How can a binder cover a mostly helical surface where oily side chains lie among charged ones? It has to bury the nonpolar groups without leaving a charge stranded. The target here is a DUF1311 domain-containing protein from Campylobacterota, and the binder is a nanobody. All structures and binding effects below are computed, and none has been measured.

Target sequence: MKKFLLLAIVSLAFADMKTSQIVAIDAIIQTYKSRLACLENNEANFCIDKFPLDQRSDTLAKTFAMSFPKAFYASKLQRDIKILEKQKLCFGRAVSEIEAKKCFNQF

Starting nanobody: QVQLVESGGGLVQPGGSLRLSCAASGFTFPIYFMAWFRQAPGKEREGVSWLAVDDGATTYVDSVKDRFTISRHNANNTVYLQMNMLKPEDTAIYYCAALVDIISLGGIGSELYWGQGTQVTVSS

Backbone model:
């Protein structure tokens, strides 16, 4: 009974960590897709403000967008989405913490 | 310890060429993008070119397209900027930059690292 309860607690913690990462990755993907659509008719700073993530990430994105033409930021968003989709699949397949940790470093 | 070291700047006549190098060292996370920026006297720093490290895709600002080429030596984490048909308006301090994109448990982040810069002067 104690061994089964410990295994269940560890399994729940790992499953919660995976789900939390997948949900976070999905939220970022949707924000980036919304920014991409926004960029067709708007400047990068406006699109970042309209579809925010968090203060640190958005400050970095604005620094990049101020330094490059809008097309560069659009290119970066398309690439980031591709990487994030691969990372989401990696987390979905992971069956251990060691495998999940590799998802951060592979792409 | 993370370092980006530029080299190859100098004085050159209009129509001439220069090749800038940027050697990256000490990175513990993958570099996702390497880029060249420049800052002319009295102006804001502006992007010139960038290279995606994993698939080699390149992008340039219009003012340097067909004259500048960004490339990468895979074995050394070194990027180059070949600058041809140089004009006086290309005079600037040229900076190498690397974007390291880090996605960790519970957080998403990026870090942008800068070199010290190398002076390019295009003058008669």
């Amino acid at each position: 009974m104690k061994k089964f309860l410990l295994l269940a607690i560890v399994s729940l913690a790992f499953a919660d960590m995976k789900t939390s990462q997948i949900v976070a990755i999905d939220a970022i993907i949707q924000t980036y897709k919304s920014r991409l659509a926004c960029l067709e008719n708007n400047e990068a700073n406006f699109c970042i403000d309209k579809f925010p993530l968090d203060q640190r990430s958005d400050t970095l994105a604005k620094t990049f967008a101020m330094s490059f033409p809008k097309a560069f930021y659009a290119s970066k968003l398309q690439r980031d989405i591709k990487i994030l989709e691969k990372q989401k699949l990696c987390f979905g397949r992971a069956v251990s913490e060691i495998e999940a940790k590799k998802c951060f470093n592979q792409f | 310890q993370v370092q980006l070291v530029e080299s190859g700047g100098g004085l050159v006549q209009p129509g001439g060429s220069l090749r800038l190098s940027c050697a990256a060292s000490g990175f513990t996370f993958p570099i996702y993008f390497m880029a060249w920026f420049r800052q002319a006297p009295g102006k804001e720093r502006e992007g010139v070119s960038w290279l995606a490290v994993d698939d080699g895709a390149t992008t340039y600002v219009d003012s340097v397209k067909d004259r500048f080429t960004i490339s990468r030596h895979n074995a050394n984490n070194t990027v180059y900027l070949q600058m041809n048909m140089l004009k006086p308006e290309d005079t600037a301090i040229y900076y190498c930059a690397a974007l390291v994109d880090i996605i960790s448990l519970g957080g998403i982040g990026s870090e942008l690292y800068w070199g010290q810069g190398t002076q390019v002067t295009v003058s008669s």

Residues are numbered sequentially along each chain, not by an antibody scheme. Substitutions are always in the nanobody. Each variant is built on and compared with the best design so far, and only improvements are kept.

What happens when Ile103 in CDR3 is changed to Leu? The starting design has no reliable placement on the target, so Ile103 has no known partners. Predicted binding stays about the same. The variant cannot be placed either, so moving a methyl branch seems insufficient here.

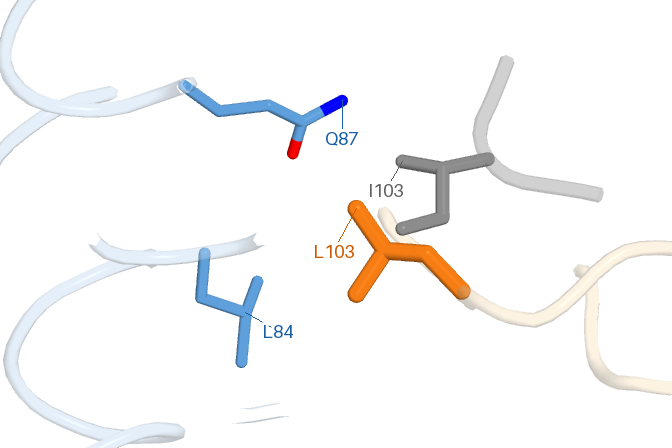
Ile103 to Leu near target Leu84 and Gln87, with the old binder overlaid on the new pose, the old side chain gray, the new one orange and target residues blue. These views use one predicted model apiece and draw its polar contacts as dashes; a bond that most other predictions lack is treated as absent in the text.

What about Ala35 to Leu in CDR1? Ala35 likewise has no defined contacts. The substitution is predicted to boost binding and is kept. The nanobody now settles into place with Leu35 against target Phe68, probably because the longer hydrocarbon can reach the ring.

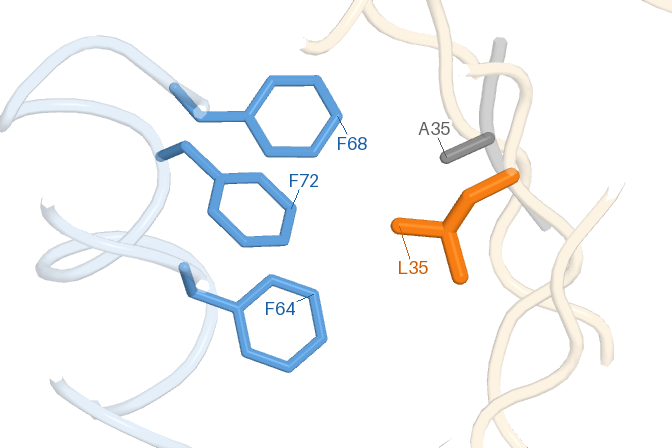
Ala35 to Leu, with target Phe64, Phe68 and Phe72.

How does Ala52 to Asp in CDR2 fare? Ala52 rests against target Arg79. This change is predicted to diminish binding. Despite the prospect of pairing opposite charges, the placement becomes uncertain; a carboxylate may be hard to accommodate at such close quarters.

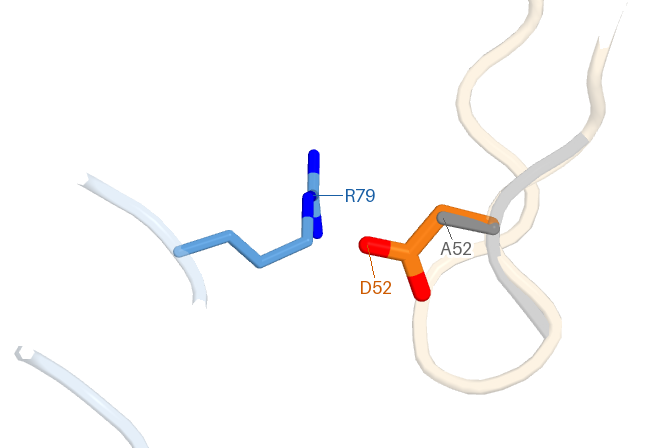
Ala52 to Asp near target Arg79, with the variant overlaid on the earlier pose.

What if Leu35 goes to Tyr and Asp55 to Gln? Leu35 touches target Phe68, and Asp55 in CDR2 forms a salt bridge with target Arg79. Together they are predicted to diminish binding. No dependable pose remains, and either the added bulk or the lost charge could be responsible.

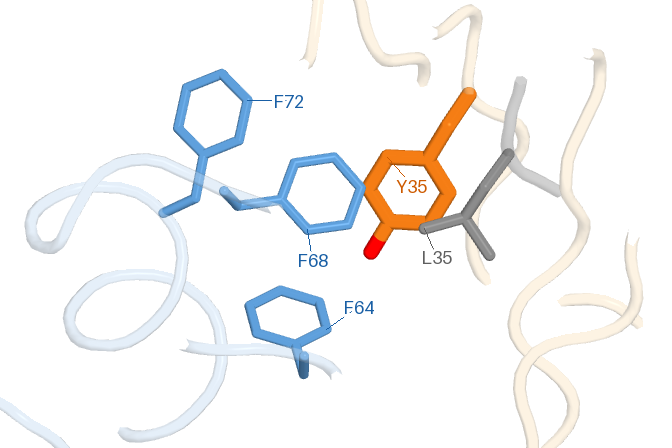
Leu35 to Tyr, with target Phe64, Phe68 and Phe72.

What comes of Phe33 to Tyr with Val53 to Pro? Phe33 in CDR1 lies against target Phe72 and Arg79, while Val53 in CDR2 has no lasting contact. A boost in binding is predicted, and both are kept. Tyr33 meets target Lys76 and Arg79 and hydrogen-bonds to Asp80, while Pro53 grazes target Ile83. Nanobody Asp101 also gains a salt bridge to target Lys76. The hydroxyl may suit this charged patch, though proline could help by stiffening its loop.

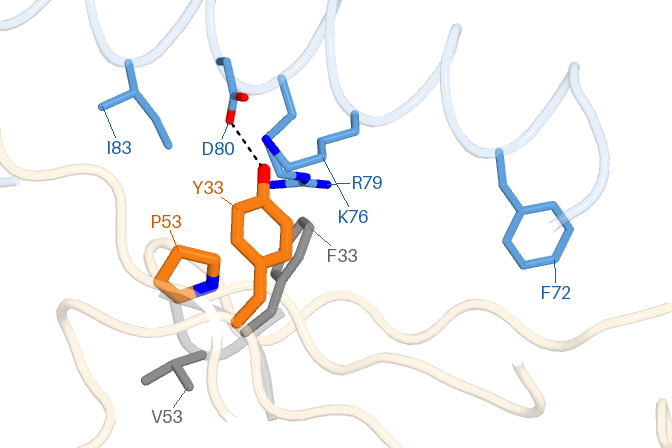
Phe33 to Tyr and Val53 to Pro, with target Lys76, Arg79, Asp80 and Ile83.

And Trp50 to Gly with Ser104 to Asp? Trp50 in CDR2 leans on target Ser75 and Lys76, and Ser104 in CDR3 skims target Gln21 and Phe104. The pair is predicted to boost binding greatly and is carried forward. The nanobody shifts: Asp104 meets target Phe104, and Tyr33 reaches target Phe64 and Phe72, trading its hydrogen bond from Asp80 to Arg79. Gly50 makes little contact, so removing the bulky indole may allow a closer fit, although neither substitution is tested alone.

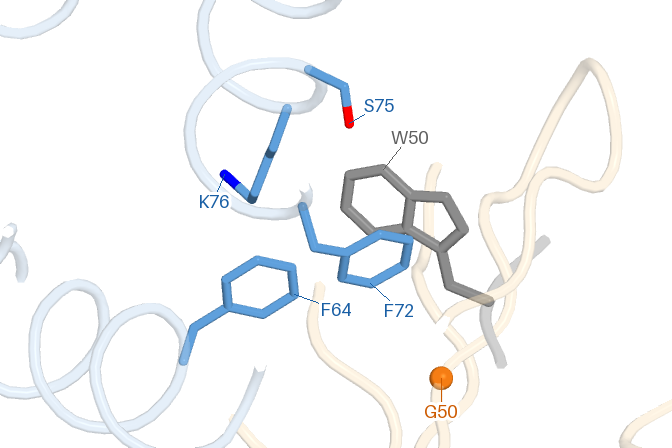
Trp50 to Gly, with target Phe64, Phe72, Ser75 and Lys76.

What follows from Phe29 to Ser, Tyr33 to Glu, Asp54 to Ile and Asp101 to Gln? Phe29 brushes target Asn105, and Tyr33 sits against target Phe64, Phe72 and Lys76. Asp54 and Asp101 form salt bridges with target Arg79 and Lys76, respectively. The set is predicted to diminish binding sharply. The pose moves, and Glu33 pairs with target Arg79 but lies near the like-charged Asp80. Ile54 finds target Ile83 and Phe107, which apparently cannot offset the lost aromatic packing and original salt bridges.

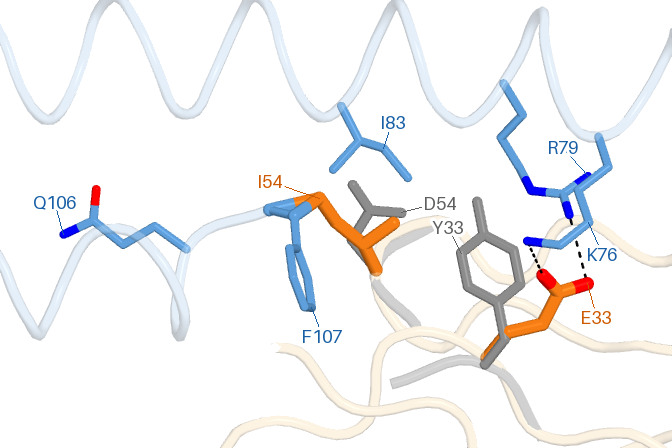
Tyr33 to Glu and Asp54 to Ile, with target Lys76, Arg79, Ile83 and Phe107 and the old binder overlaid on the new pose.

What about Ile31 to Asn, Ile103 to Leu, Asp104 to Glu and Glu111 to Gln? On the target, Ile31 grazes Phe107, Ile103 touches Leu84, Asp104 touches Phe104, and Glu111 pairs with Arg56. These are predicted to boost binding, and all four stay. Asn31 hydrogen-bonds to target Arg79 and the backbone of Phe107. Leu103 nestles among target Ile25, Gln87 and Phe104, the Glu104 backbone bonds to target Gln21, and Gln111 gives up the salt bridge. Leucine, which made no difference earlier, may help now that the nanobody is seated, but the credit cannot be divided.

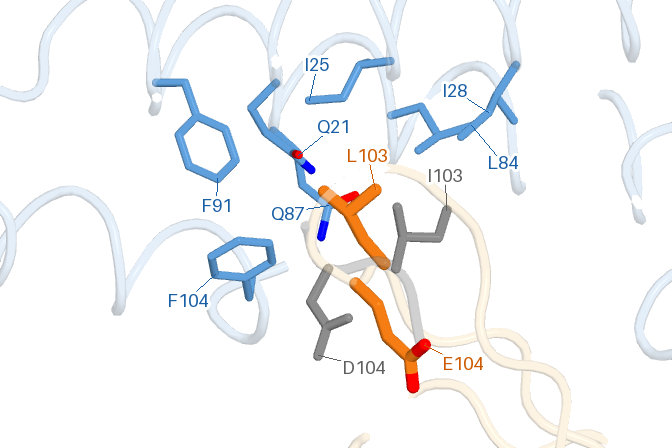
Ile103 to Leu and Asp104 to Glu, with target Gln21, Ile25, Gln87 and Phe104.

Does Ser110 to Asn in CDR3 matter? Ser110 touches target Ser57 and Leu60, and its backbone hydrogen-bonds to target Arg56. The substitution is predicted to diminish binding. Asn110 retains the rest but loses target Ser57, suggesting that the smaller side chain fits better.

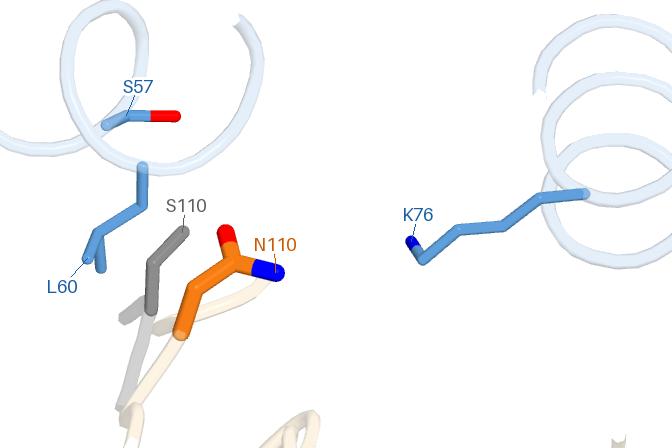
Ser110 to Asn, with target Ser57, Leu60 and Lys76.

How do Asn31 to Trp and Leu99 to Trp fare? Asn31 hydrogen-bonds to target Arg79 and Phe107, while Leu99 in CDR3 covers target Leu60 and Phe64. They are predicted to diminish binding. Trp31 lies on target Ile83 and Phe107, and Trp99 adds target Ala61 and Lys76. However, nanobody Thr59 leaves target Pro69 and Ser110 leaves target Leu60, so the large rings may push neighbors away.

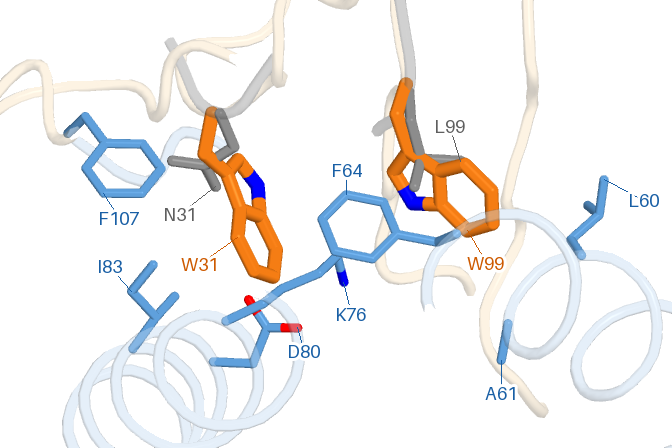
Leu99 to Trp and Asn31 to Trp, with target Leu60, Phe64, Ile83 and Phe107.

What if Phe29 goes to Leu, Tyr33 to Ala, Gly50 to Met and Leu103 to Ile? Phe29 touches target Asn105, Tyr33 and Gly50 face the target's phenylalanine patch, and Leu103 sits by target Ile25, Gln87 and Phe104. The combination is predicted to diminish binding severely. The nanobody can no longer be placed with confidence. Removing the ring at 33 and refilling position 50 are both plausible causes.

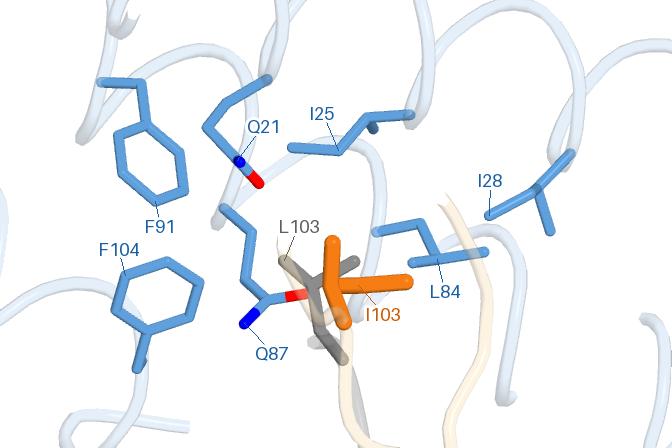
Leu103 to Ile, with target Ile25, Leu84, Gln87 and Phe104.

What does Leu51 to Phe in CDR2 do? Leu51 only brushes target Phe72. Binding is predicted to be essentially unchanged. Phe51 makes the same glancing contact, so the ring probably buries little extra target surface.

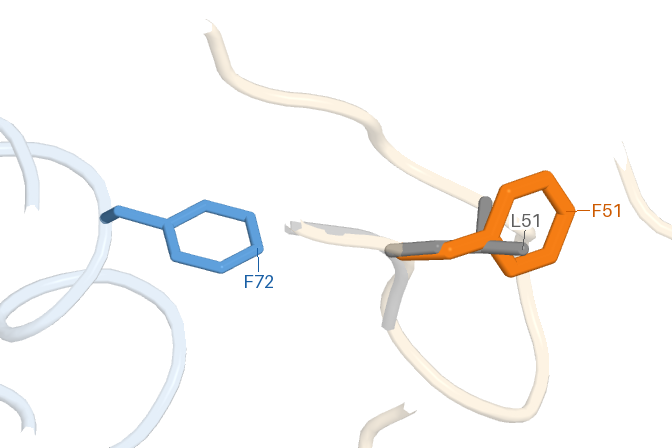
Leu51 to Phe, with target Phe72.

And Leu35 to Trp with Thr58 to Val? Leu35 now contacts target Phe64 and Phe68, while Thr58 in CDR2 skims target Phe72. This pair is predicted to diminish binding greatly. Both replacements keep those partners, but nanobody Asn31 and Pro53 lose contacts with target Arg79, and Thr59 loses target Pro69. The indole may wedge the surfaces apart, though valine could contribute.

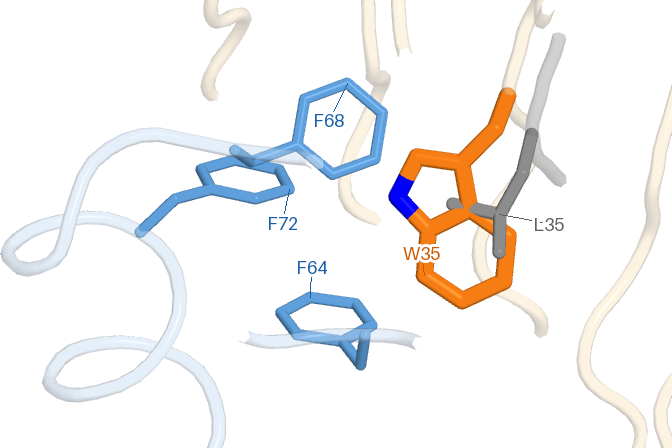
Leu35 to Trp, with target Phe64, Phe68 and Phe72.

How about Leu105 to Phe in CDR3? Leu105 rests on target Met17. The prediction shows little change in binding. Phe105 also reaches target Gln21 and Phe104, and the contacts do not explain why this brings no gain.

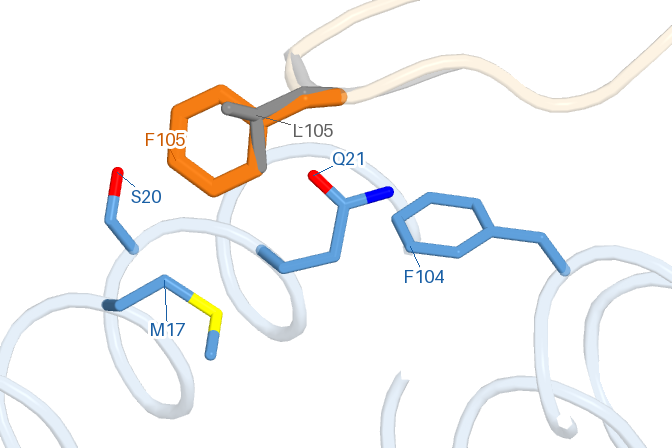
Leu105 to Phe, with target Met17, Gln21 and Phe104.

What comes of Phe29 to Asn with Asn31 to Ser? Phe29 lies against target Asn105, and Asn31 hydrogen-bonds to target Arg79 and Phe107. Predicted binding holds about level. Both new residues touch the target only lightly, but nanobody Tyr33 and Asp55 resume bonding to target Arg79, which may compensate.

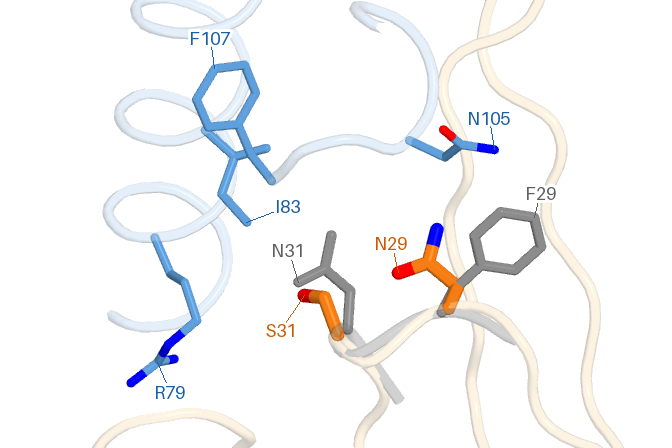
Asn31 to Ser and Phe29 to Asn, with target Arg79, Ile83, Asn105 and Phe107.

What happens with Leu35 to Gln and Gly50 to Ile? Leu35 covers target Phe64 and Phe68, and Gly50 lies just off target Phe68 and Phe72. The variant is predicted to diminish binding steeply. Ile50 touches all these rings, but Gln35 hardly reaches Phe64, and framework Phe37 loses target Ser67 and Phe68. A polar amide in an oily patch, crowding at 50, or both may be to blame.

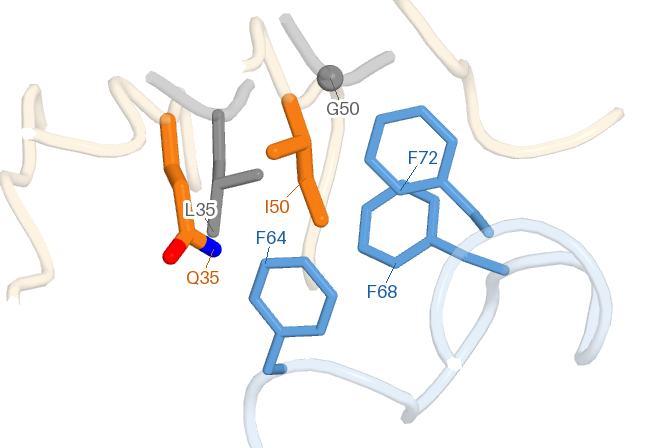
Gly50 to Ile and Leu35 to Gln, with target Phe64, Phe68 and Phe72.

What of Pro53 to Val, Ala57 to Tyr, Ile108 to Phe and Leu112 to Asn? On the target, Pro53 touches Arg79, Ala57 grazes Phe72, Ile108 meets Ile28, and Leu112 meets Leu60. The set is predicted to diminish binding. Tyr57 lies against target Phe72 and Ser75, and Phe108 and Asn112 keep their partners. Val53 loses contact, however, and the bonds from nanobody Asn31 and Asp54 to target Arg79 disappear, perhaps because CDR2 is looser without proline.

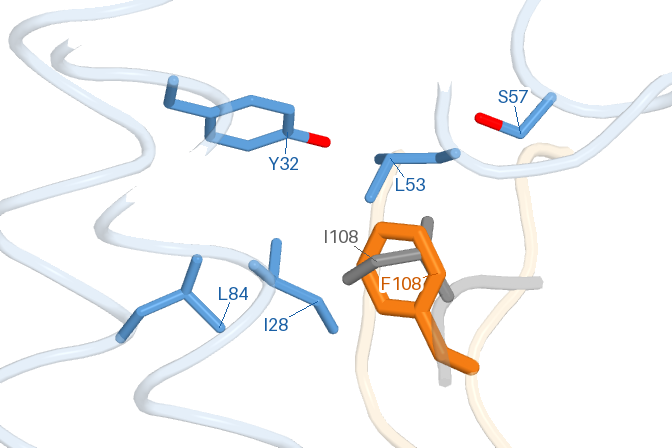
Ile108 to Phe, with target Ile28, Tyr32 and Leu53.

The best design overall carries Asn31, Tyr33, Leu35, Gly50, Pro53, Leu103, Glu104 and Gln111. It is predicted to bind far better than the start, with a confidently modelled interface.

Final nanobody: QVQLVESGGGLVQPGGSLRLSCAASGFTFPNYYMLWFRQAPGKEREGVSGLAPDDGATTYVDSVKDRFTISRHNANNTVYLQMNMLKPEDTAIYYCAALVDILELGGIGSQLYWGQGTQVTVSS

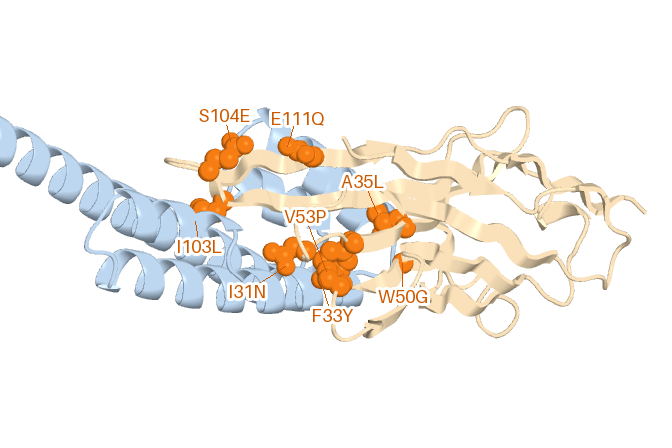
The final complex, with the target pale blue, the binder pale orange and side chains that differ from the start as orange spheres.

The predictions favor a nanobody that covers target Phe64, Phe68 and Phe72 with an aromatic ring at 33 and a medium aliphatic side chain at 35, supported by Phe37 and Thr59, with glycine leaving room at 50. In CDR3, they favor leucines at 99 and 112 against target Leu60, Leu103 by target Ile25 and Phe104, Ile108 by target Ile28, and a small serine at 110. Asp54 and Asp101 supply negative charges for target Arg79 and Lys76. Positions 29, 31, 51 and 105 appear more tolerant.

The predictions argue against Asp at 52 and Asn at 110. Less certainly, since these come from combined substitutions, they disfavor bulky or polar residues at 35, a side chain at 50, tryptophan at 99 and losing the ring at 33. On this target, a close fit appears to matter more than extra contact.